Designing a nanobody against a fimbrial biogenesis chaperone

The binder covers a surface made largely of loops, with a short helical stretch and parts of strands, on a fimbrial biogenesis chaperone from Enterobacterales.

The target sequence, possibly a single domain, is: MASQLSFRREGNVLIAENPTPYWLTFSRLHVGASEMDKAQLRLMVPPKGQRQYRLPEGATGKVSWQLIDEDGWDTPFKHQNL

The starting nanobody is: QVQLVESGGGSVQAGGSLRLSCAASGSIFGIDLMGWYRQAPGKQRELVAAIDSVDVTSYADFVKGRFTISRDNAKNTVYLQMNSLKPEDTAVYYCKAITLNDGPPLRLYQYWGQGTQVTVSS

All structures and outcomes here come from computation, and none is confirmed by experiment. Numbering is sequential along each chain, with no antibody scheme. Each candidate is made from the running best and compared with it. Residues belong to the binder unless marked as the target's.

Problem. Do glutamine in place of Asp52, threonine in place of Val54 and tyrosine in place of Ser58 reduce the binder's predicted hold?

Solution. Yes, greatly, and the starting design stays. These CDR2 residues normally supply a salt bridge to target Arg51, packing on target Leu43 and a hydrogen bond to target Trp23, respectively. The candidate has no reliable pose, so the damage cannot be traced.

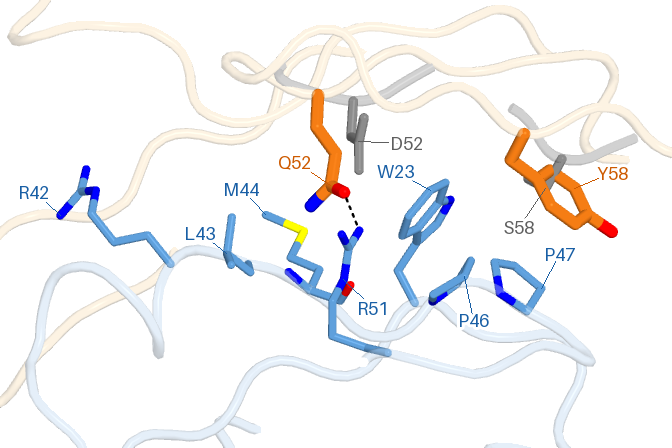
Gln52 and Tyr58 near target Trp23 and Arg51, with old side chains gray, new ones orange and target residues blue. Dashes in these pictures mark polar contacts in a single prediction; a bond that most other predictions lack is treated as absent in the text.

Problem. Do alanine in place of Asp32 and isoleucine in place of Leu106 improve predicted binding?

Solution. Yes, and both are carried forward. In CDR3, position 106 shifts its packing from target Ile68 to Leu41. In CDR1, Ala32 gives up a salt bridge to target Arg42, while Gly30 and Asn101 gain backbone hydrogen bonds to that arginine. Neither mutation can take sole credit.

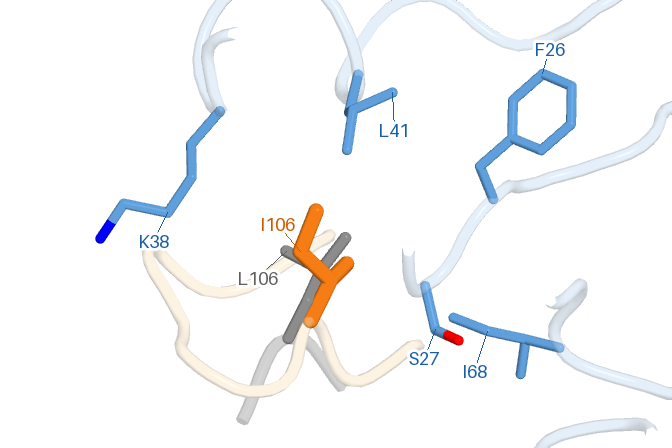
Isoleucine in place of Leu106, near target Leu41 and Ile68.

Problem. What is the predicted effect of lysine in place of Pro105?

Solution. Positive, and Lys105 joins the running best. The proline makes no steady contact, whereas lysine forms a salt bridge with target Asp74. This charge pairing plausibly explains the gain, despite Asp102 losing its bridge to target Arg42.

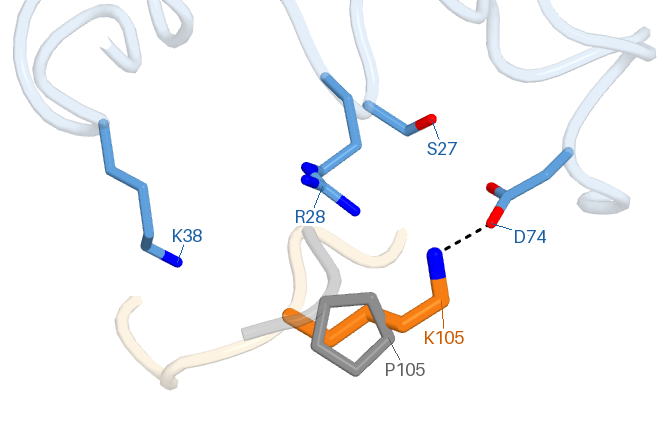
Lysine in place of Pro105, near target Asp74.

Problem. How does predicted affinity change with aspartate in place of Ala32, threonine in place of Val56 and glutamine in place of Asp102?

Solution. It holds about steady, and the mutations are dropped. Asp32 restores the bridge to target Arg42. Thr56 keeps valine's packing on target Trp23 and Pro46 and adds a hydrogen bond to target Arg51, while position 102 remains marginal. The loss of Asn101's backbone hydrogen bond may offset these additions.

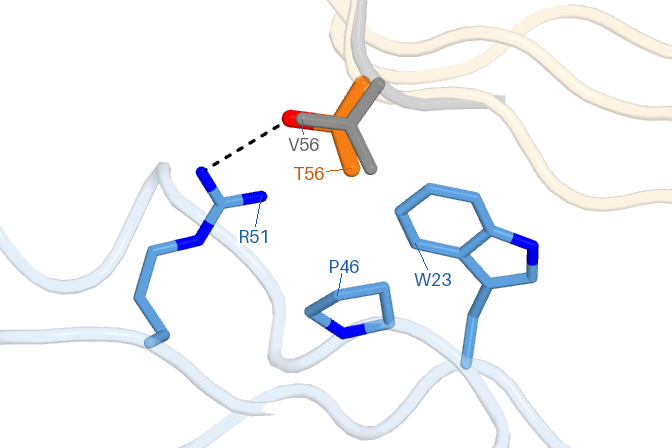
Threonine in place of Val56, near target Trp23, Pro46 and Arg51.

Problem. If the running best acquires asparagine in place of Leu33, alanine in place of Ser53 and histidine in place of Gly103, which way does modelled binding move?

Solution. Far downward. Leu33, in CDR1, rests on target Trp23 and Met44, but polar asparagine keeps only the tryptophan. The pose shifts, and Ser58 loses its hydrogen bond. Positions 53 and 103 make little contact before or after, so Asn33 is the likeliest cause.

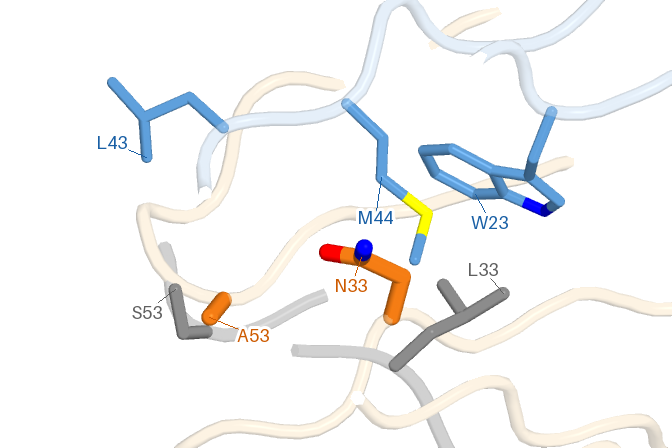
Asn33 and Ala53, near target Trp23, Leu43 and Met44.

Problem. Do aspartate in place of Ala32 and threonine in place of Val56, on their own, do anything to predicted binding?

Solution. Not really, and neither is kept. Thr56 packs as valine does, this time without the hydrogen bond. The bridge to target Arg42 again arrives as Asn101's backbone bond leaves, suggesting an even trade.

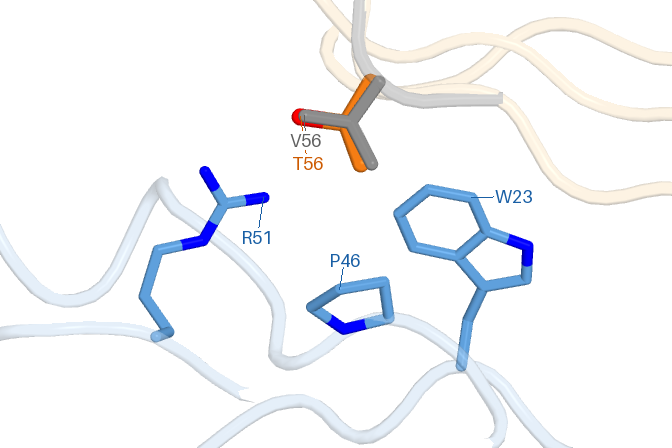
Threonine in place of Val56, beside target Trp23 and Pro46.

Problem. Does tryptophan in place of Leu33 loosen the modelled hold?

Solution. Yes, severely, and no dependable pose emerges. This lone mutation shows that being hydrophobic is not enough here. The double ring is probably too bulky for leucine's space against target Trp23 and Met44.

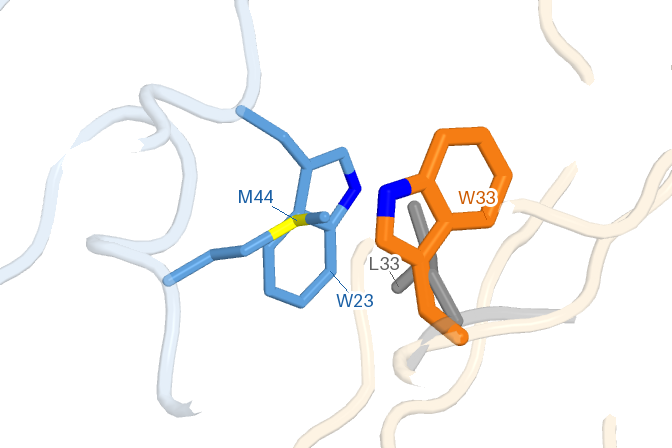
Tryptophan in place of Leu33, with target Trp23 and Met44.

Problem. Is binding expected to improve with tyrosine in place of Ser58 and tyrosine in place of Asn101?

Solution. No, it is predicted to be far worse. Tyr58 still lies against target Trp23 and Pro47 but lacks serine's hydrogen bond, perhaps because its hydroxyl sits too far out. Tyr101 loses the backbone bond to target Arg42. Either mutation could be responsible.

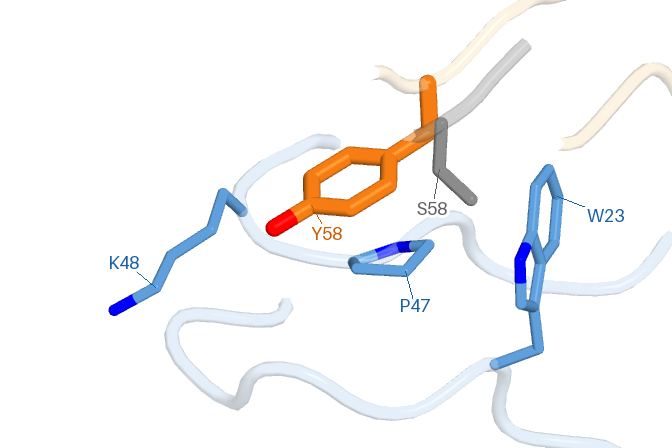
Tyrosine in place of Ser58, near target Trp23 and Pro47.

Problem. What is the predicted effect of arginine in place of Ala50, threonine in place of Ser58 and glutamate in place of Ile106?

Solution. Strongly negative, with no trustworthy pose. In the running best, little Ala50 touches target Trp23, and Ile106 packs on target Leu41 and Ile68. Putting charges at both nonpolar contacts is a plausible cause.

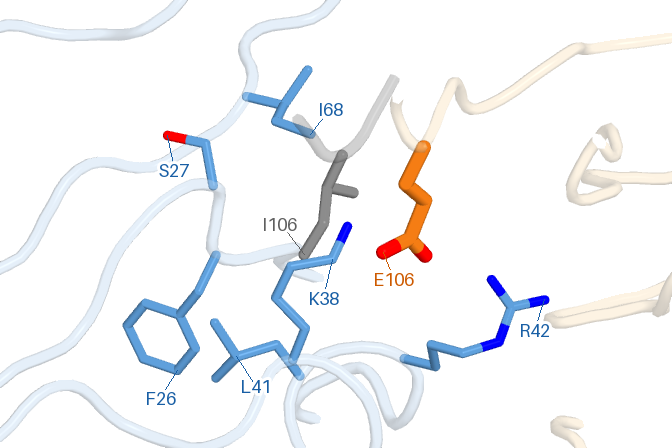
Glutamate in place of Ile106, laid onto the earlier design's pose near target Leu41 and Ile68.

Problem. Describe the change in predicted affinity with tryptophan in place of Val54, tryptophan in place of Pro104 and leucine in place of Ile106.

Solution. It falls. Trp54 keeps valine's contact with target Leu43, and Trp104 gains a backbone hydrogen bond to target Lys38. Leu106, however, holds target Leu41 without Ile68, and Asn101's backbone bond disappears. Isoleucine's shape may suit this patch better, though the tryptophans could also contribute.

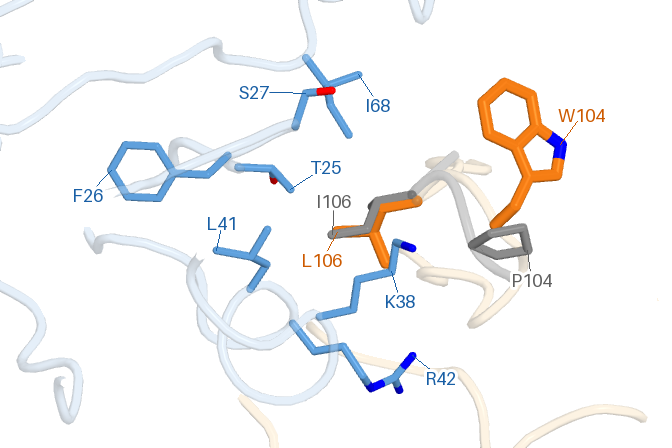
Leu106 and Trp104, near target Lys38, Leu41 and Ile68.

Problem. Given valine in place of Leu33, glutamate in place of Asp52 and isoleucine in place of Leu100, where does modelled binding go?

Solution. Sharply down. Val33 and Glu52 keep their predecessors' partners, but Ile100, in CDR3, trades target Thr25 for Met44 and loses a backbone bond to target Arg42. The pose shifts, pulling Val56 and Ser58 off target Trp23. Even conservative mutations together seem to upset the fit.

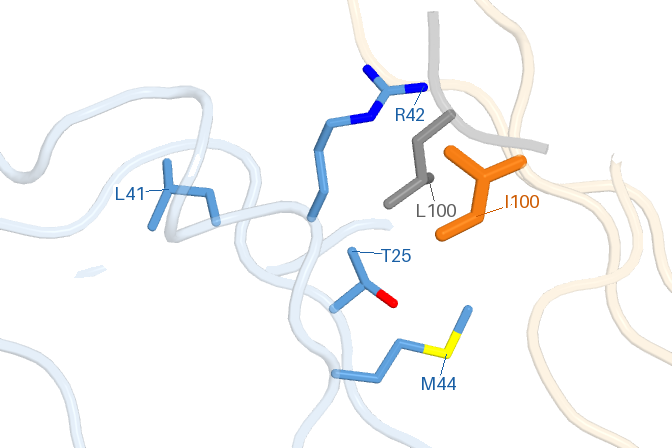
Isoleucine in place of Leu100, near target Thr25, Arg42 and Met44.

Problem. Do glycine in place of Leu33, glutamine in place of Val56 and phenylalanine in place of Leu100 affect predicted binding?

Solution. Yes, they weaken it greatly. Gly33 only grazes target Trp23 and Met44, Gln56 exchanges packing for hydrogen bonds to target Gln50 and Arg51, and Ser58 loses its contacts. Phe100 adds packing on target Met44 but loses leucine's backbone bond. Uncovering the target's tryptophan is probably costly.

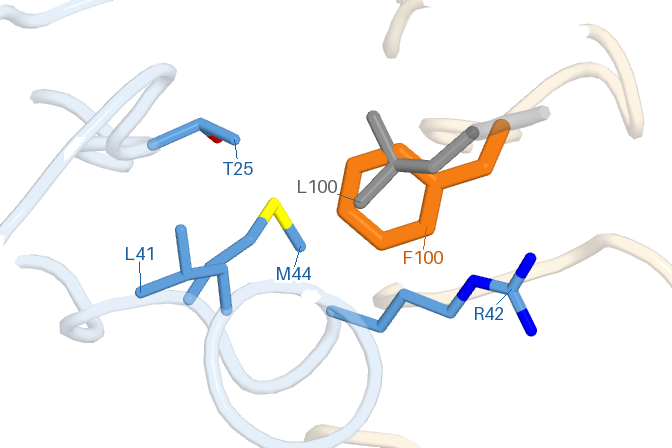
Phenylalanine in place of Leu100, near target Thr25, Arg42 and Met44.

Problem. Do threonine in place of Ser58 and valine in place of Ile106 reduce the predicted hold?

Solution. Yes, the hold is reduced. Thr58 preserves serine's hydrogen bond and packing. The shorter Val106 keeps target Ile68 but touches target Lys38 instead of Leu41. That lost hydrophobic contact may matter, although threonine's extra methyl is not ruled out.

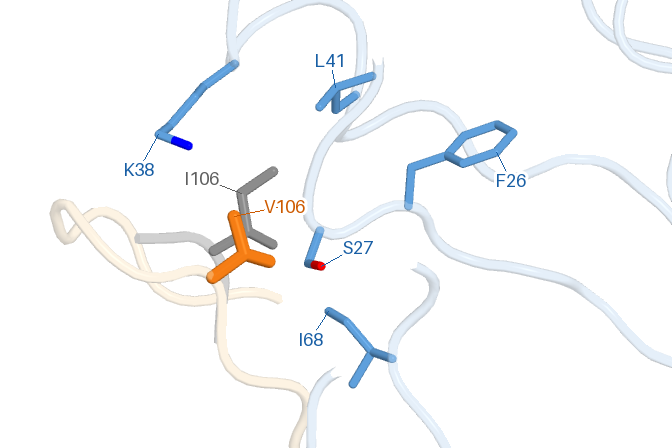
Valine in place of Ile106, near target Lys38, Leu41 and Ile68.

Problem. Do phenylalanine in place of Leu33 and glutamate in place of Asp102 raise predicted binding?

Solution. No, it goes down. Phe33 still meets target Trp23 and Met44, position 102 still just brushes target Arg42, and Asn101's backbone bond is lost. The contacts explain little, though a flat ring may fit less well than leucine.

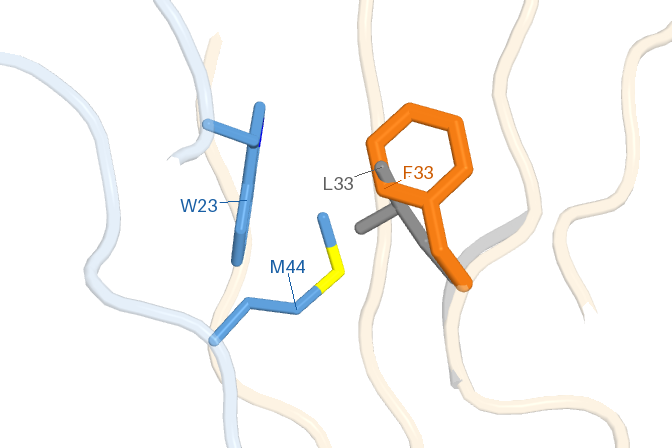
Phenylalanine in place of Leu33, with target Trp23 and Met44.

Problem. What is the modelled effect of methionine in place of Phe29, aspartate in place of Thr57 and aspartate in place of Ile106?

Solution. Very negative. Positions 29 and 57 have little contact to lose. Asp106 leaves target Leu41 and Ile68 for a salt bridge with target Lys38, and Lys105 loses its bridge to target Asp74. New charge pairs, including one from Asp102 to target Arg42, apparently cannot replace these contacts.

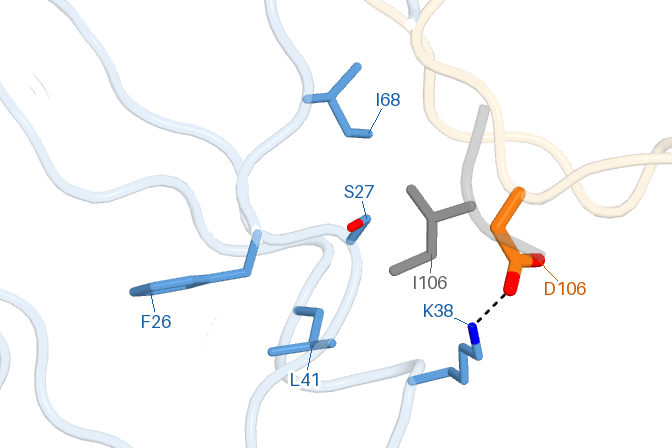
Aspartate in place of Ile106, near target Lys38, Leu41 and Ile68.

Problem. Describe the change in predicted affinity with glutamine in place of Ser53.

Solution. There is essentially none, so Ser53 stays. Serine only skims target Leu43, whereas glutamine packs on it and hydrogen-bonds to the backbone of target Arg42. Ordering a flexible side chain may cost as much as these contacts return.

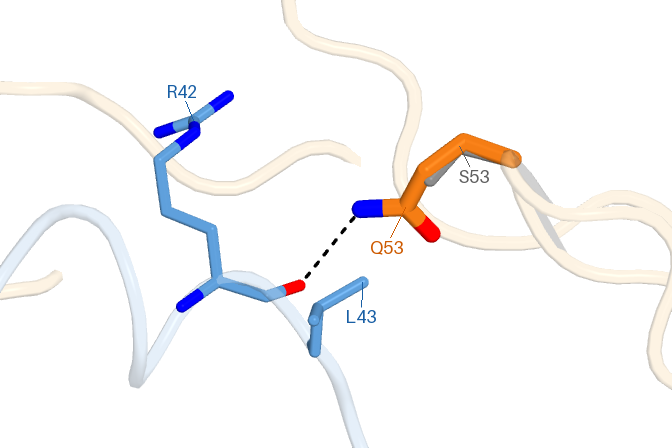
Glutamine in place of Ser53, near target Arg42 and Leu43.

Problem. If the running best acquires threonine in place of Val56, isoleucine in place of Asp102 and aspartate in place of Pro104, which way does predicted binding move?

Solution. Upward, and all three are carried forward. Ile102 turns a glancing contact into packing on target Lys38 and Arg42, whose long side chains offer nonpolar surface. Thr56 hydrogen-bonds to target Arg51, and position 104 stays peripheral. Leu108 gains packing on target Thr25, while Leu100 and Asn101 lose their backbone bonds. Earlier candidates with Thr56 are neutral, so Ile102 is a plausible driver, though it is never tested alone.

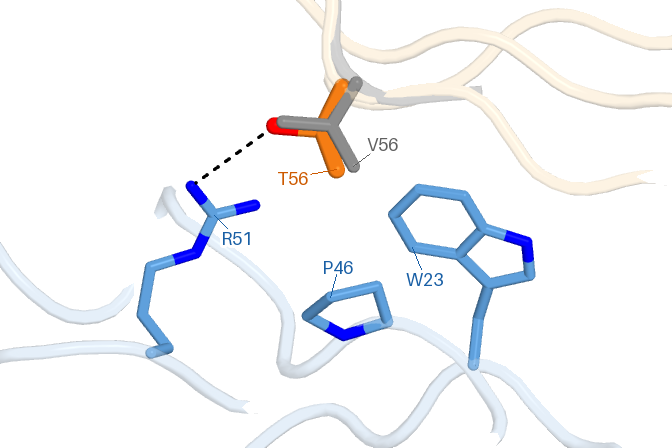
Threonine in place of Val56, with target Trp23, Pro46 and Arg51.

Problem. Does lysine in place of Leu33 do anything to predicted binding?

Solution. Yes, it weakens it greatly. Lysine still packs on target Trp23 and Met44, though Leu108 loses target Thr25. Placing a charge against nonpolar neighbours probably carries a penalty that packing cannot repay.

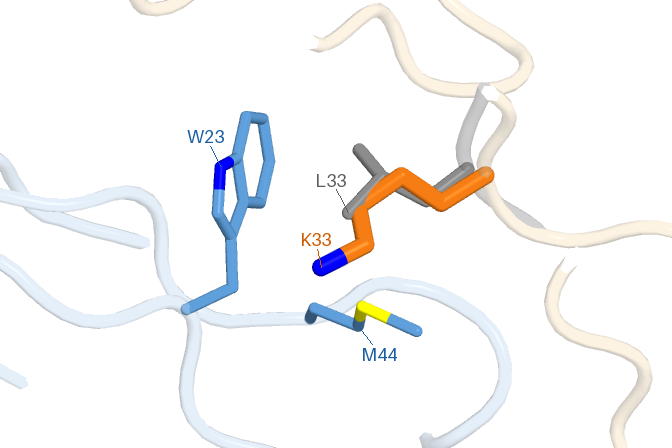
Lysine in place of Leu33, with target Trp23 and Met44.

The overall best carries Ala32, Thr56, Ile102, Asp104, Lys105 and Ile106. It has a confidently modelled interface and is predicted to bind far better than the start.

Its sequence is: QVQLVESGGGSVQAGGSLRLSCAASGSIFGIALMGWYRQAPGKQRELVAAIDSVDTTSYADFVKGRFTISRDNAKNTVYLQMNSLKPEDTAVYYCKAITLNIGDKIRLYQYWGQGTQVTVSS

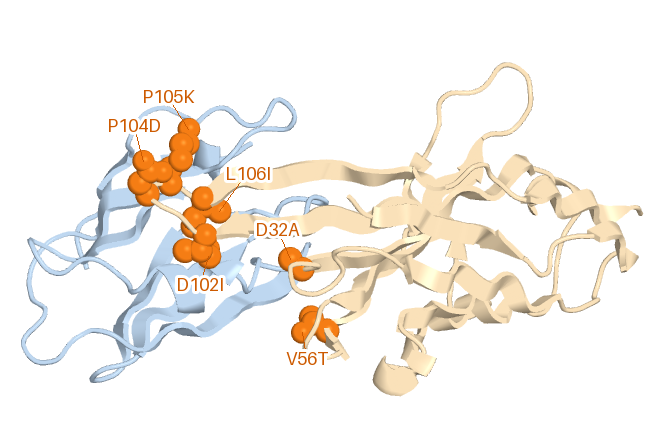
The final complex, with the target pale blue, the binder pale orange and side chains that differ from the start as orange spheres.

The predictions favor a close fit around target Trp23. Leucine suits position 33, where every candidate carrying a replacement fares worse. Beside it, they favor retaining small Ala50, Asp52 paired with target Arg51, Val54 on target Leu43, threonine or valine at 56, and Ser58 hydrogen-bonded to the tryptophan.

In CDR3, they favor nonpolar side chains: Leu100 on target Thr25 and Arg42, Ile102 along target Lys38 and Arg42, Ile106 spanning target Leu41 and Ile68, and Leu108 on target Thr25 and Ile68. Lysine at 105 helps when introduced, pairing with target Asp74, although that bridge is not among the final design's main contacts.

The predictions argue against bulk or charge at 33 and, less directly because other mutations accompany them, against tyrosine at 58 and acids at 106. Extra polar contacts, as at 32 and 53, do not necessarily bring a predicted gain.